# Fitting a minibinder to a bacterial chalcone isomerase domain-containing protein

The surface this binder covers includes a strand and turn bearing two tryptophans, a helix with several charged side chains, and a tyrosine-bearing loop that leads into another helix. It belongs to a bacterial chalcone isomerase domain-containing protein.

The target sequence: MYKWVIRISLLVAMMLSISLRAEADKPQGERQDVWRDWPVVGQATLSWLFWDVYHSQLRSPDGQYQKQPGQEVATHPLALEIHYLRTIRREQLLEATEKQWQKLGYSAANIESWMAQLSHLFPTVEKDQRLVYLSDGQHGQLWYFPTPTDKHVRGEVIDPQMNEAFLAIWLSPRSDYPRLRNQLVGKRG

The starting minibinder, 65 residues long: MKLTEAEQEEFDEFMLDLMFQYRDKGLASAGRDPSSPSGPPDLEALAEAQARIADFLAGIAERQQ

Structure prediction before any mutation:
């Protein structure tokens, strides 16, 4: 039995609802879980001596990452998801971040200020838990997932320089892990 | 050798500490490209890290007996 009579009335209401919802779904600073529907740009595993540390995925609205000369991070918005295979203590996450910023050549004054902010954002991440960093190009948010569906918003990065510097750890062309970076950005070269 | 769940956690903590101690020695699989900014692997550091891993596992094996 076809539902054509109901179809016409529901289609009109659905089209109006879709239009209004699409306009309302361009939210200001509240990017709920929409990034989960974004296609994957690329993914990579960080390993040390065949000991796997984490899996990472980069997502963007169209599944693309544009490489532009002279930019550390070329495309926004984006979501960087890290699925930890080992328990990493908050202090270890902070130490690794500070070291990577030093290697990328950021000033000591900037690093000191940014590390103070991260000390309030980073959790200890237990094995199989996830961190997600969302960036709109100016600001970022750090989300913590103790389970796949249980979201804890840790806080925001409001300094555009810090937002770019944090993502540069994974996405800079000068990354200390060039194969990891190339896999994350989808090998457009 | 078979590790209990507790022994696996102990090993994972050892490996994480070891990785951080040697993080600038080019020992990560993803960073072993000679063109990497970190450069080629430090072969003396590699041999030392492998020996420390073997010693740690040998210690676990002795406690299992």
């Amino acid at each position: 039995m076809y539902k054509w009579v109901i179809r016409i009335s529901l289609l009109v209401a659905m089209m109006l609802s879709i239009s209004l919802r699409a306009e309302a779904d361009k939210p200001q600073g509240e990017r709920q879980d929409v990034w989960r529907d974004w296609p994957v740009v690329g993914q990579a595993t960080l390993s040390w001596l065949f000991w796997d540390v984490y899996h990472s995925q980069l997502r963007s609205p169209d599944g693309q990452y544009q490489k532009q000369p002279g930019q550390e991070v070329a495309t926004h918005p984006l979501a960087l998801e890290i699925h930890y295979l080992r328990t990493i203590r908050r202090e270890q996450l902070l130490e690794a971040t500070e070291k990577q910023w030093q290697k990328l050549g950021y000033s000591a004054a900037n690093i000191e200020s940014w590390m103070a902010q991260l000390s309030h954002l980073f959790p200890t991440v237990e094995k199989d838990q996830r961190l997600v960093y969302l960036s709109d190009g100016q600001h970022g948010q750090l989300w913590y997932f103790p389970t796949p569906t249980d979201k804890h918003v840790r806080g925001e990065v409001i300094d555009p320089q810090m937002n770019e510097a944090f993502l540069a750890i994974w996405l800079s062309p000068r990354s200390d892990y060039p194969r990891l970076r190339n896999q994350l950005v989808g090998k457009r070269g | 050798m078979k590790l209990t769940e507790a022994e696996q956690e102990e090993f994972d903590e050892f490996m994480l500490d070891l990785m951080f101690q040697y993080r600038d020695k080019g020992l990560a699989s993803a960073g072993r490209d000679p063109s990497s900014p970190s450069g080629p692997p430090d072969l003396e550091a590699l041999a030392e890290a492998q020996a420390r891993i073997a010693d740690f596992l040998a210690g676990i094996a002795e406690r299992q007996q």

All structures and binding outcomes here are computed rather than measured. Each variant changes the parent, meaning the best binder so far. Residues belong to the binder unless marked as the target's.

## 1. D33->S

Loop residue D33 only grazes target R179. Does serine make a better, worse or equivalent binder?

A better one, by prediction. S33 has no steady partner, but Y22 now rests against target W48, and G31 forms a backbone hydrogen bond with target T45. Removing the charge may let the loop settle beside the target strand. This variant becomes the parent.

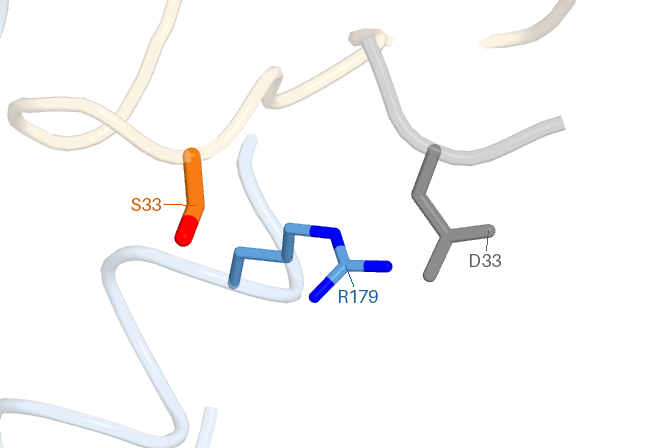
D33->S near target R179, with the old binder overlaid on the new pose, the old side chain gray, the new orange and the target blue. Dashes in these pictures mark polar contacts in a single prediction; the description keeps to bonds found in a majority of the models.

## 2. D12->V

D12, in the first helix, lies against target W51 and R86, hydrogen bonding to the former and forming a salt bridge with the latter. Is valine's effect on affinity enhancing, neutral or detrimental?

It is predicted to be strongly detrimental. V12 keeps only the packing against target W51, the pose shifts, and F20 leaves target Q92 and E95. Aspartate's polar contacts probably help position the helix.

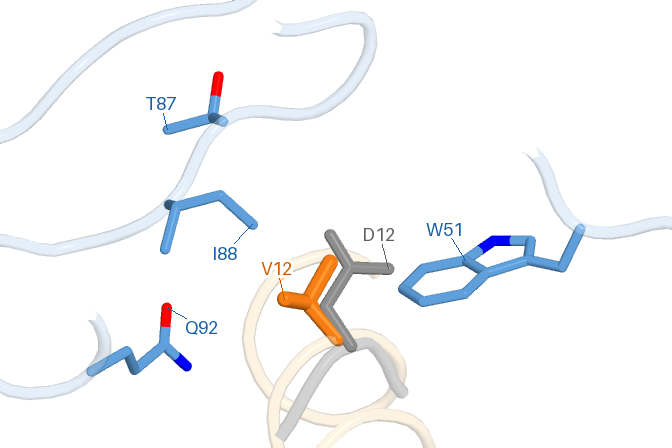
D12->V with target W51, T87, I88 and Q92, the old binder overlaid on the new pose.

## 3. L16->I

L16, in the first helix, sits against target W51 and I88. Is the isoleucine variant a stronger binder?

No, it is expected to bind about as well, so the parent stays. I16 keeps both contacts and reaches target R86, while D12 loses its hydrogen bond to target W51. A similarly sized hydrophobic side chain seems to serve equally well.

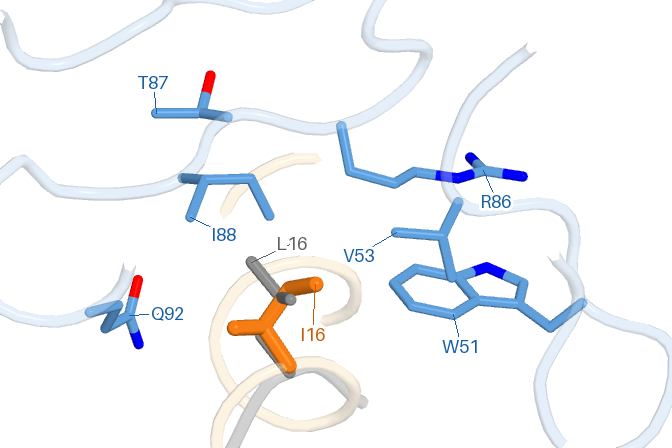
L16->I among target W51, R86 and I88.

## 4. D12->E, L18->D, F20->L and P34->R

Along the first helix, D12 holds target W51 and R86, L18 meets target W48, and F20 covers target Q92, E95 and A96. In the loop, P34's backbone hydrogen bonds to target R179. Are these changes worth making?

Probably not; binding is predicted to fall sharply. E12 keeps the salt bridge without the hydrogen bond, D18 hydrogen bonds to target W48, and L20 retains its neighbors. R34 finds no lasting partner, and the pose shifts. A charge beside target W48 may disturb hydrophobic packing, but no single change can be blamed.

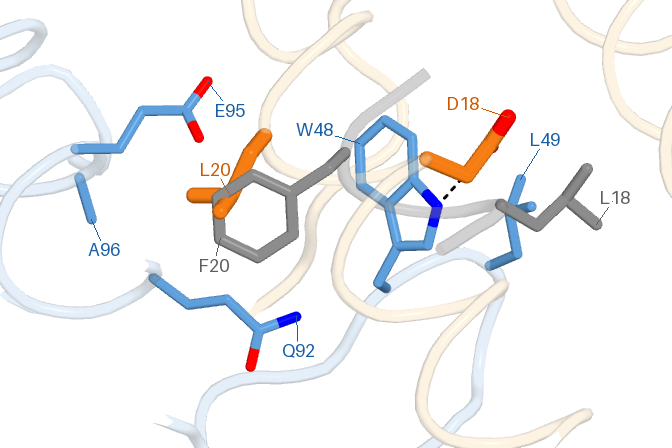
F20->L and L18->D with target W48, L49, Q92, E95 and A96.

## 5. S36->M

Loop residue S36 has no steady target contact in the parent. Does methionine leave binding intact?

Yes, predicted binding is essentially untouched. M36 merely brushes target P178, probably burying too little surface to matter. The parent stays.

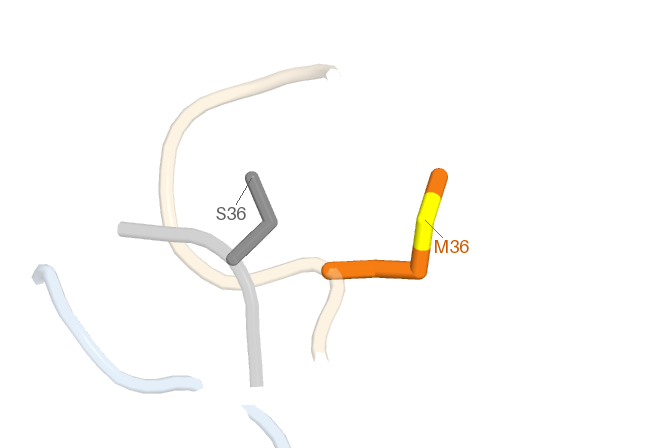
S36->M, with no target residue near enough to draw.

## 6. P37->Y and L46->F

P37 in the loop lightly touches target D176, and L46 in the second helix skims target L49. Do two aromatic rings make a better, worse or equivalent binder?

The prediction is a worse binder. Y37 lies against target D176 and Y177, and F46 against target L49, while D12 loses its packing with target R86. These contacts do not clearly explain the decline.

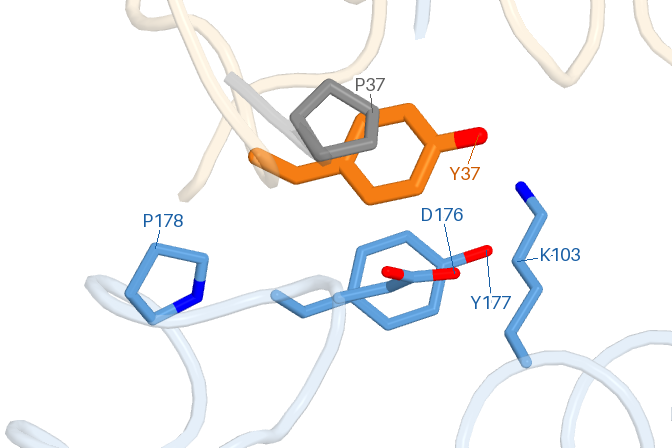
P37->Y beside target K103, D176, Y177 and P178.

## 7. M15->I and L27->R

M15, in the first helix, spans target W48 and W51. Loop residue L27 nestles against target W48 and L49, pairing backbones with the latter. Are these changes enhancing, neutral or detrimental?

They are computed to be severely detrimental, leaving no reliable pose to inspect. A branched side chain may fit poorly by the tryptophans, or arginine may not suit the hydrophobic patch.

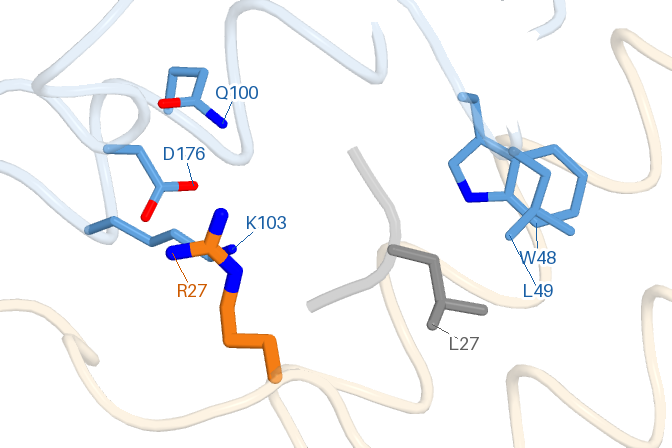
L27->R overlaid on the earlier pose, near target W48, L49, Q100, K103 and D176.

## 8. Q8->E, R23->S, D24->L and G31->T

Q8, in the first helix, grazes target R86. In the loops, R23 and D24 form salt bridges with target E95 and K103 respectively, and G31 pairs backbones with target T45. Is this variant a stronger binder?

No, it is predicted to be much weaker. E8 only skims target K127, S23 hydrogen bonds to target K99, L24 leans on target K103, and T31 keeps the backbone bond. Losing both salt bridges may contribute, though the changes cannot be separated.

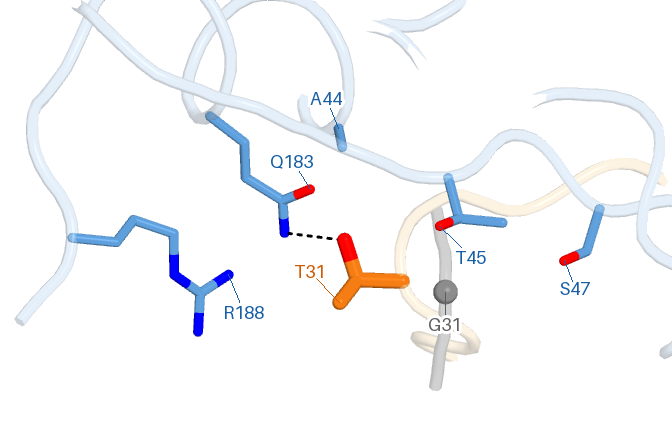
G31->T among target A44, T45, S47, Q183 and R188.

## 9. D12->G

D12 ties the first helix to target W51 and R86. Is removing its side chain worth it?

Probably not; a large loss of binding is expected. G12 hardly reaches target W51, and the salt bridge and hydrogen bond are gone. As with valine, the missing carboxylate is a likely cause, and glycine may also loosen the helix.

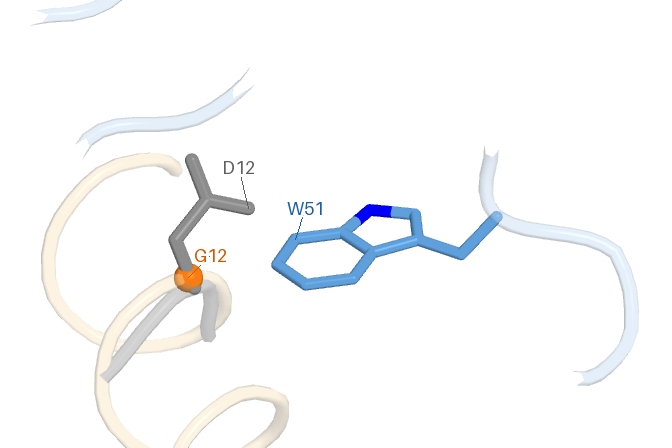
D12->G beside target W51, the old binder overlaid on the new pose.

## 10. F11->Y

F11, in the first helix, makes only glancing contact with target W51. Does tyrosine leave binding intact?

Yes, modelled binding is about the same, and the parent stays. Y11 remains marginal to the interface, so its added hydroxyl probably has little to do.

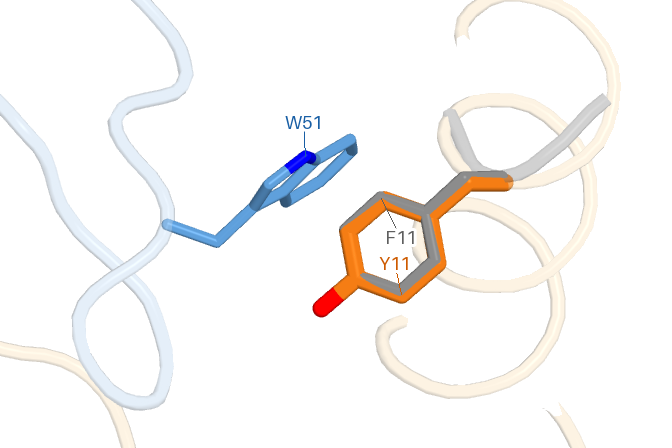
F11->Y beside target W51.

## 11. D12->Y, M15->F, F20->N and P34->L

On the first helix, D12 engages target W51 and R86, M15 touches both target tryptophans, and F20 covers target Q92, E95 and A96. P34's backbone links the loop to target R179. Is the variant better, worse or equivalent?

Far worse, by prediction, with no dependable placement on the target. Larger rings may crowd the tryptophans, while the carboxylate at 12 and the hydrophobic surface at 20 both disappear. Any of these could matter.

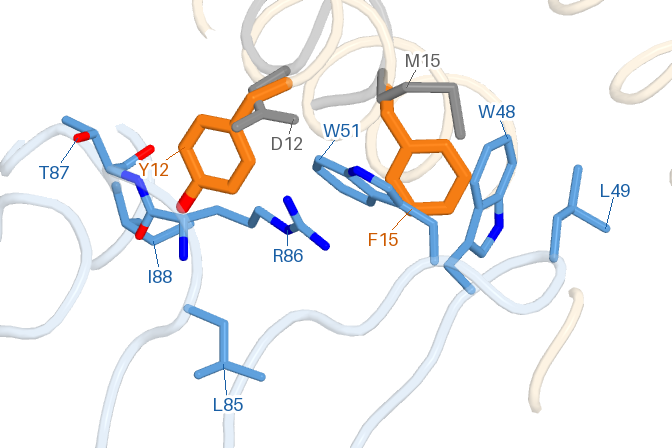
D12->Y and M15->F overlaid on the earlier pose, near target W48, W51, R86 and I88.

## 12. F20->T and A49->M

F20 rests on the target helix at Q92, E95 and A96. A49, in the binder's second helix, just reaches target W48 and L49. Is the effect enhancing, neutral or detrimental?

It is strongly detrimental to predicted affinity, and the pose becomes uncertain. Threonine may be too small to replace the ring, or methionine may crowd the target turn.

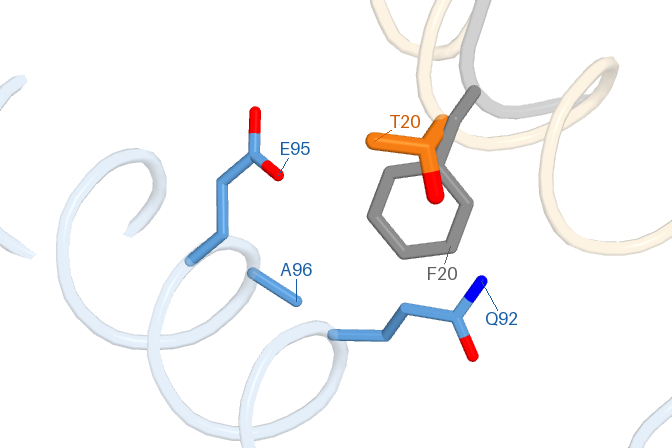
F20->T with target Q92, E95 and A96.

## 13. M15->Q, R23->N, L27->M and S33->H

Helical M15 touches target W48 and W51. In the loops, R23 meets target E95 and K99, L27 contacts target W48 and L49, and S33 has no regular partner. Is this variant a stronger binder?

No, it is expected to be far weaker, and no trustworthy pose emerges. As in variant 7, both M15 and L27 are replaced, which suggests, without isolating either, that packing around target W48 is sensitive.

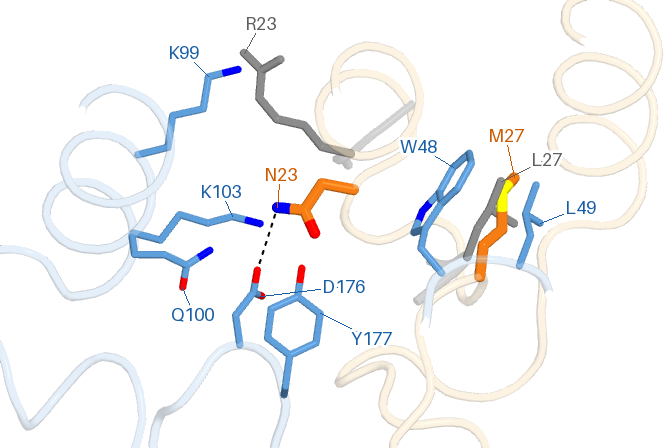
L27->M and R23->N near target W48, L49, K99 and K103.

## 14. L16->A, R23->Q, A30->S and P37->Y

Helical L16 contacts target W51 and I88, and strand residue A30 sits against target R179 and L180. In the loops, R23 forms a salt bridge with target E95 but lies near the like-charged target K99, and P37 grazes target D176. Are these changes worth making?

Probably, yes; a gain in binding is predicted. A16 retains only light contacts, and Q23 rests against target K99. S30 adds a hydrogen bond to target Q183, and Y37 lies against target D176 and Y177. Elsewhere, D17 gains a salt bridge with target R89, and M19 reaches target W51.

Less repulsion and new polar bonds may outweigh the lost contacts. No change earns credit alone, and P37->Y also appears in the poorer variant 6. All four pass into the new parent.

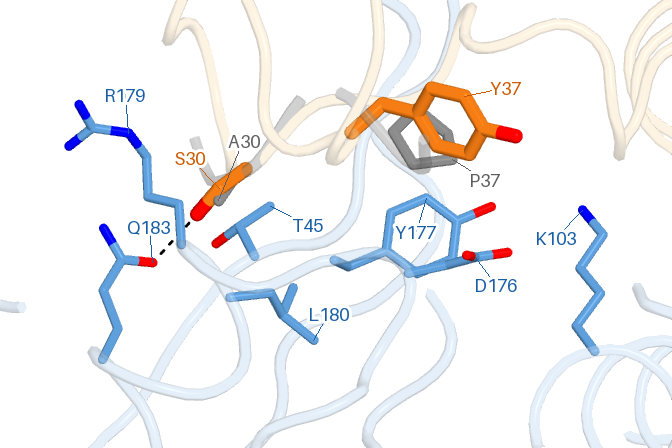
A30->S and P37->Y near target D176, Y177, R179, L180 and Q183.

## 15. R32->D and S38->E

Both positions lie in a loop. R32 touches target F50, hydrogen bonds to its backbone and forms a salt bridge with target D52. S38 pairs backbones with target D176 and touches target P178. Do two acidic replacements leave binding intact?

Yes, and they are predicted to improve it. D32 only brushes target R188, but E38 stretches along target Y177, P178 and R179 and hydrogen bonds to the backbone of target R179 and L180. A carboxylate suits the exposed amides at the start of a helix, which may explain the gain, although neither change is tested alone. This variant becomes the parent.

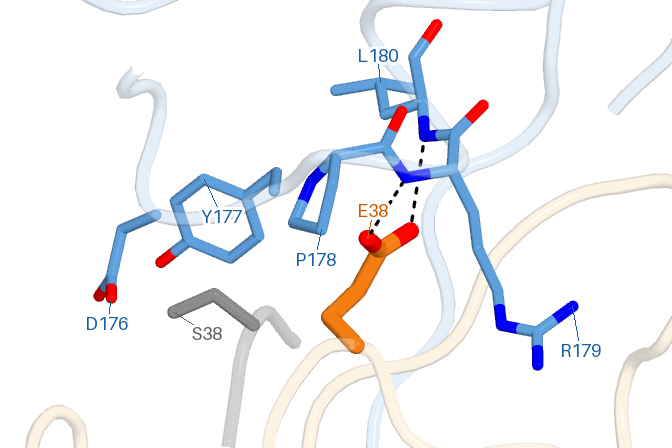
S38->E beside target D176 through L180, the old binder overlaid on the new pose.

## 16. S30->Q and E38->D

Strand residue S30 hydrogen bonds to target Q183 and the backbone of target L180, while loop residue E38 caps that same target helix. Is the variant better, worse or equivalent?

It is computed to be a far worse binder. D38 loses all steady contact, Q30 now bonds to the backbone of target R179 and L180, and the pose shifts. Aspartate may be too short to reach, or the larger glutamine may displace it.

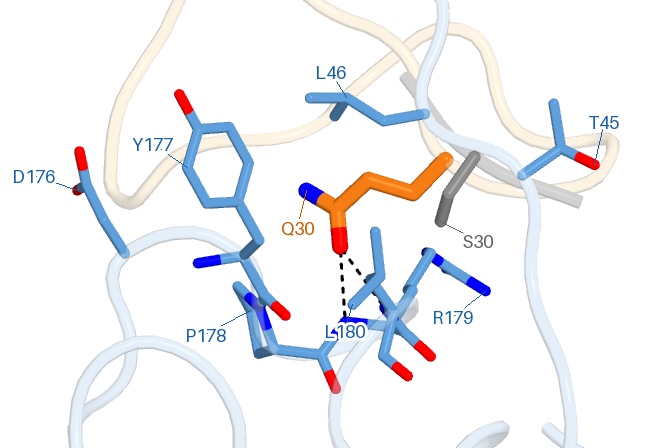
S30->Q near target T45, Y177, R179 and L180.

## What this target wants from a binder

The best design is variant 15, predicted to bind far better than the start and with a confidently modelled interface. It carries L16->A, R23->Q, A30->S, R32->D, D33->S, P37->Y and S38->E.

Its sequence: MKLTEAEQEEFDEFMADLMFQYQDKGLASSGDSPSSYEGPPDLEALAEAQARIADFLAGIAERQQ

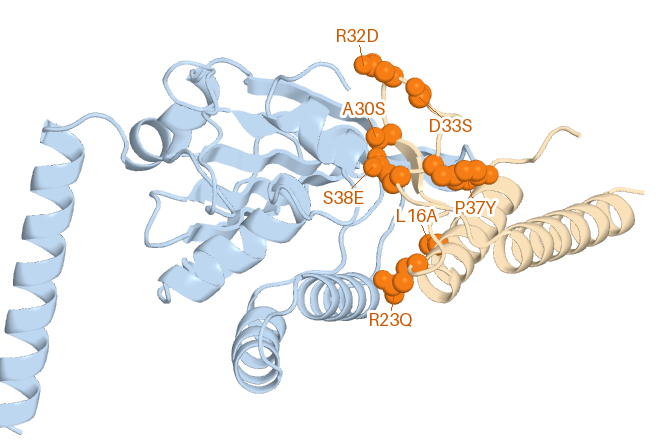
The final complex, with the target pale blue, the binder pale orange and the changed side chains as orange spheres.

The predictions favor aspartate at binder position 12, facing target W51 and R86, and serine over aspartate at 33. Single changes support both preferences.

Less directly, they favor hydrophobic M15, L18, M19, Y22 and L27 around target W48, and F20's broad ring against the target helix. Acidic D17 meets target R89, D24 meets target K99 and K103, and S29 pairs backbones with target S47. Near target R179 and L180, the favored combination is a small hydroxyl side chain at binder position 30 and glutamate at 38.

Binder positions 11, 16 and 36 tolerate the changes tried. The predictions argue against removing D12's carboxylate, and against combinations that put charge or polarity into the packing around target W48, shrink F20, or enlarge S30 while shortening E38.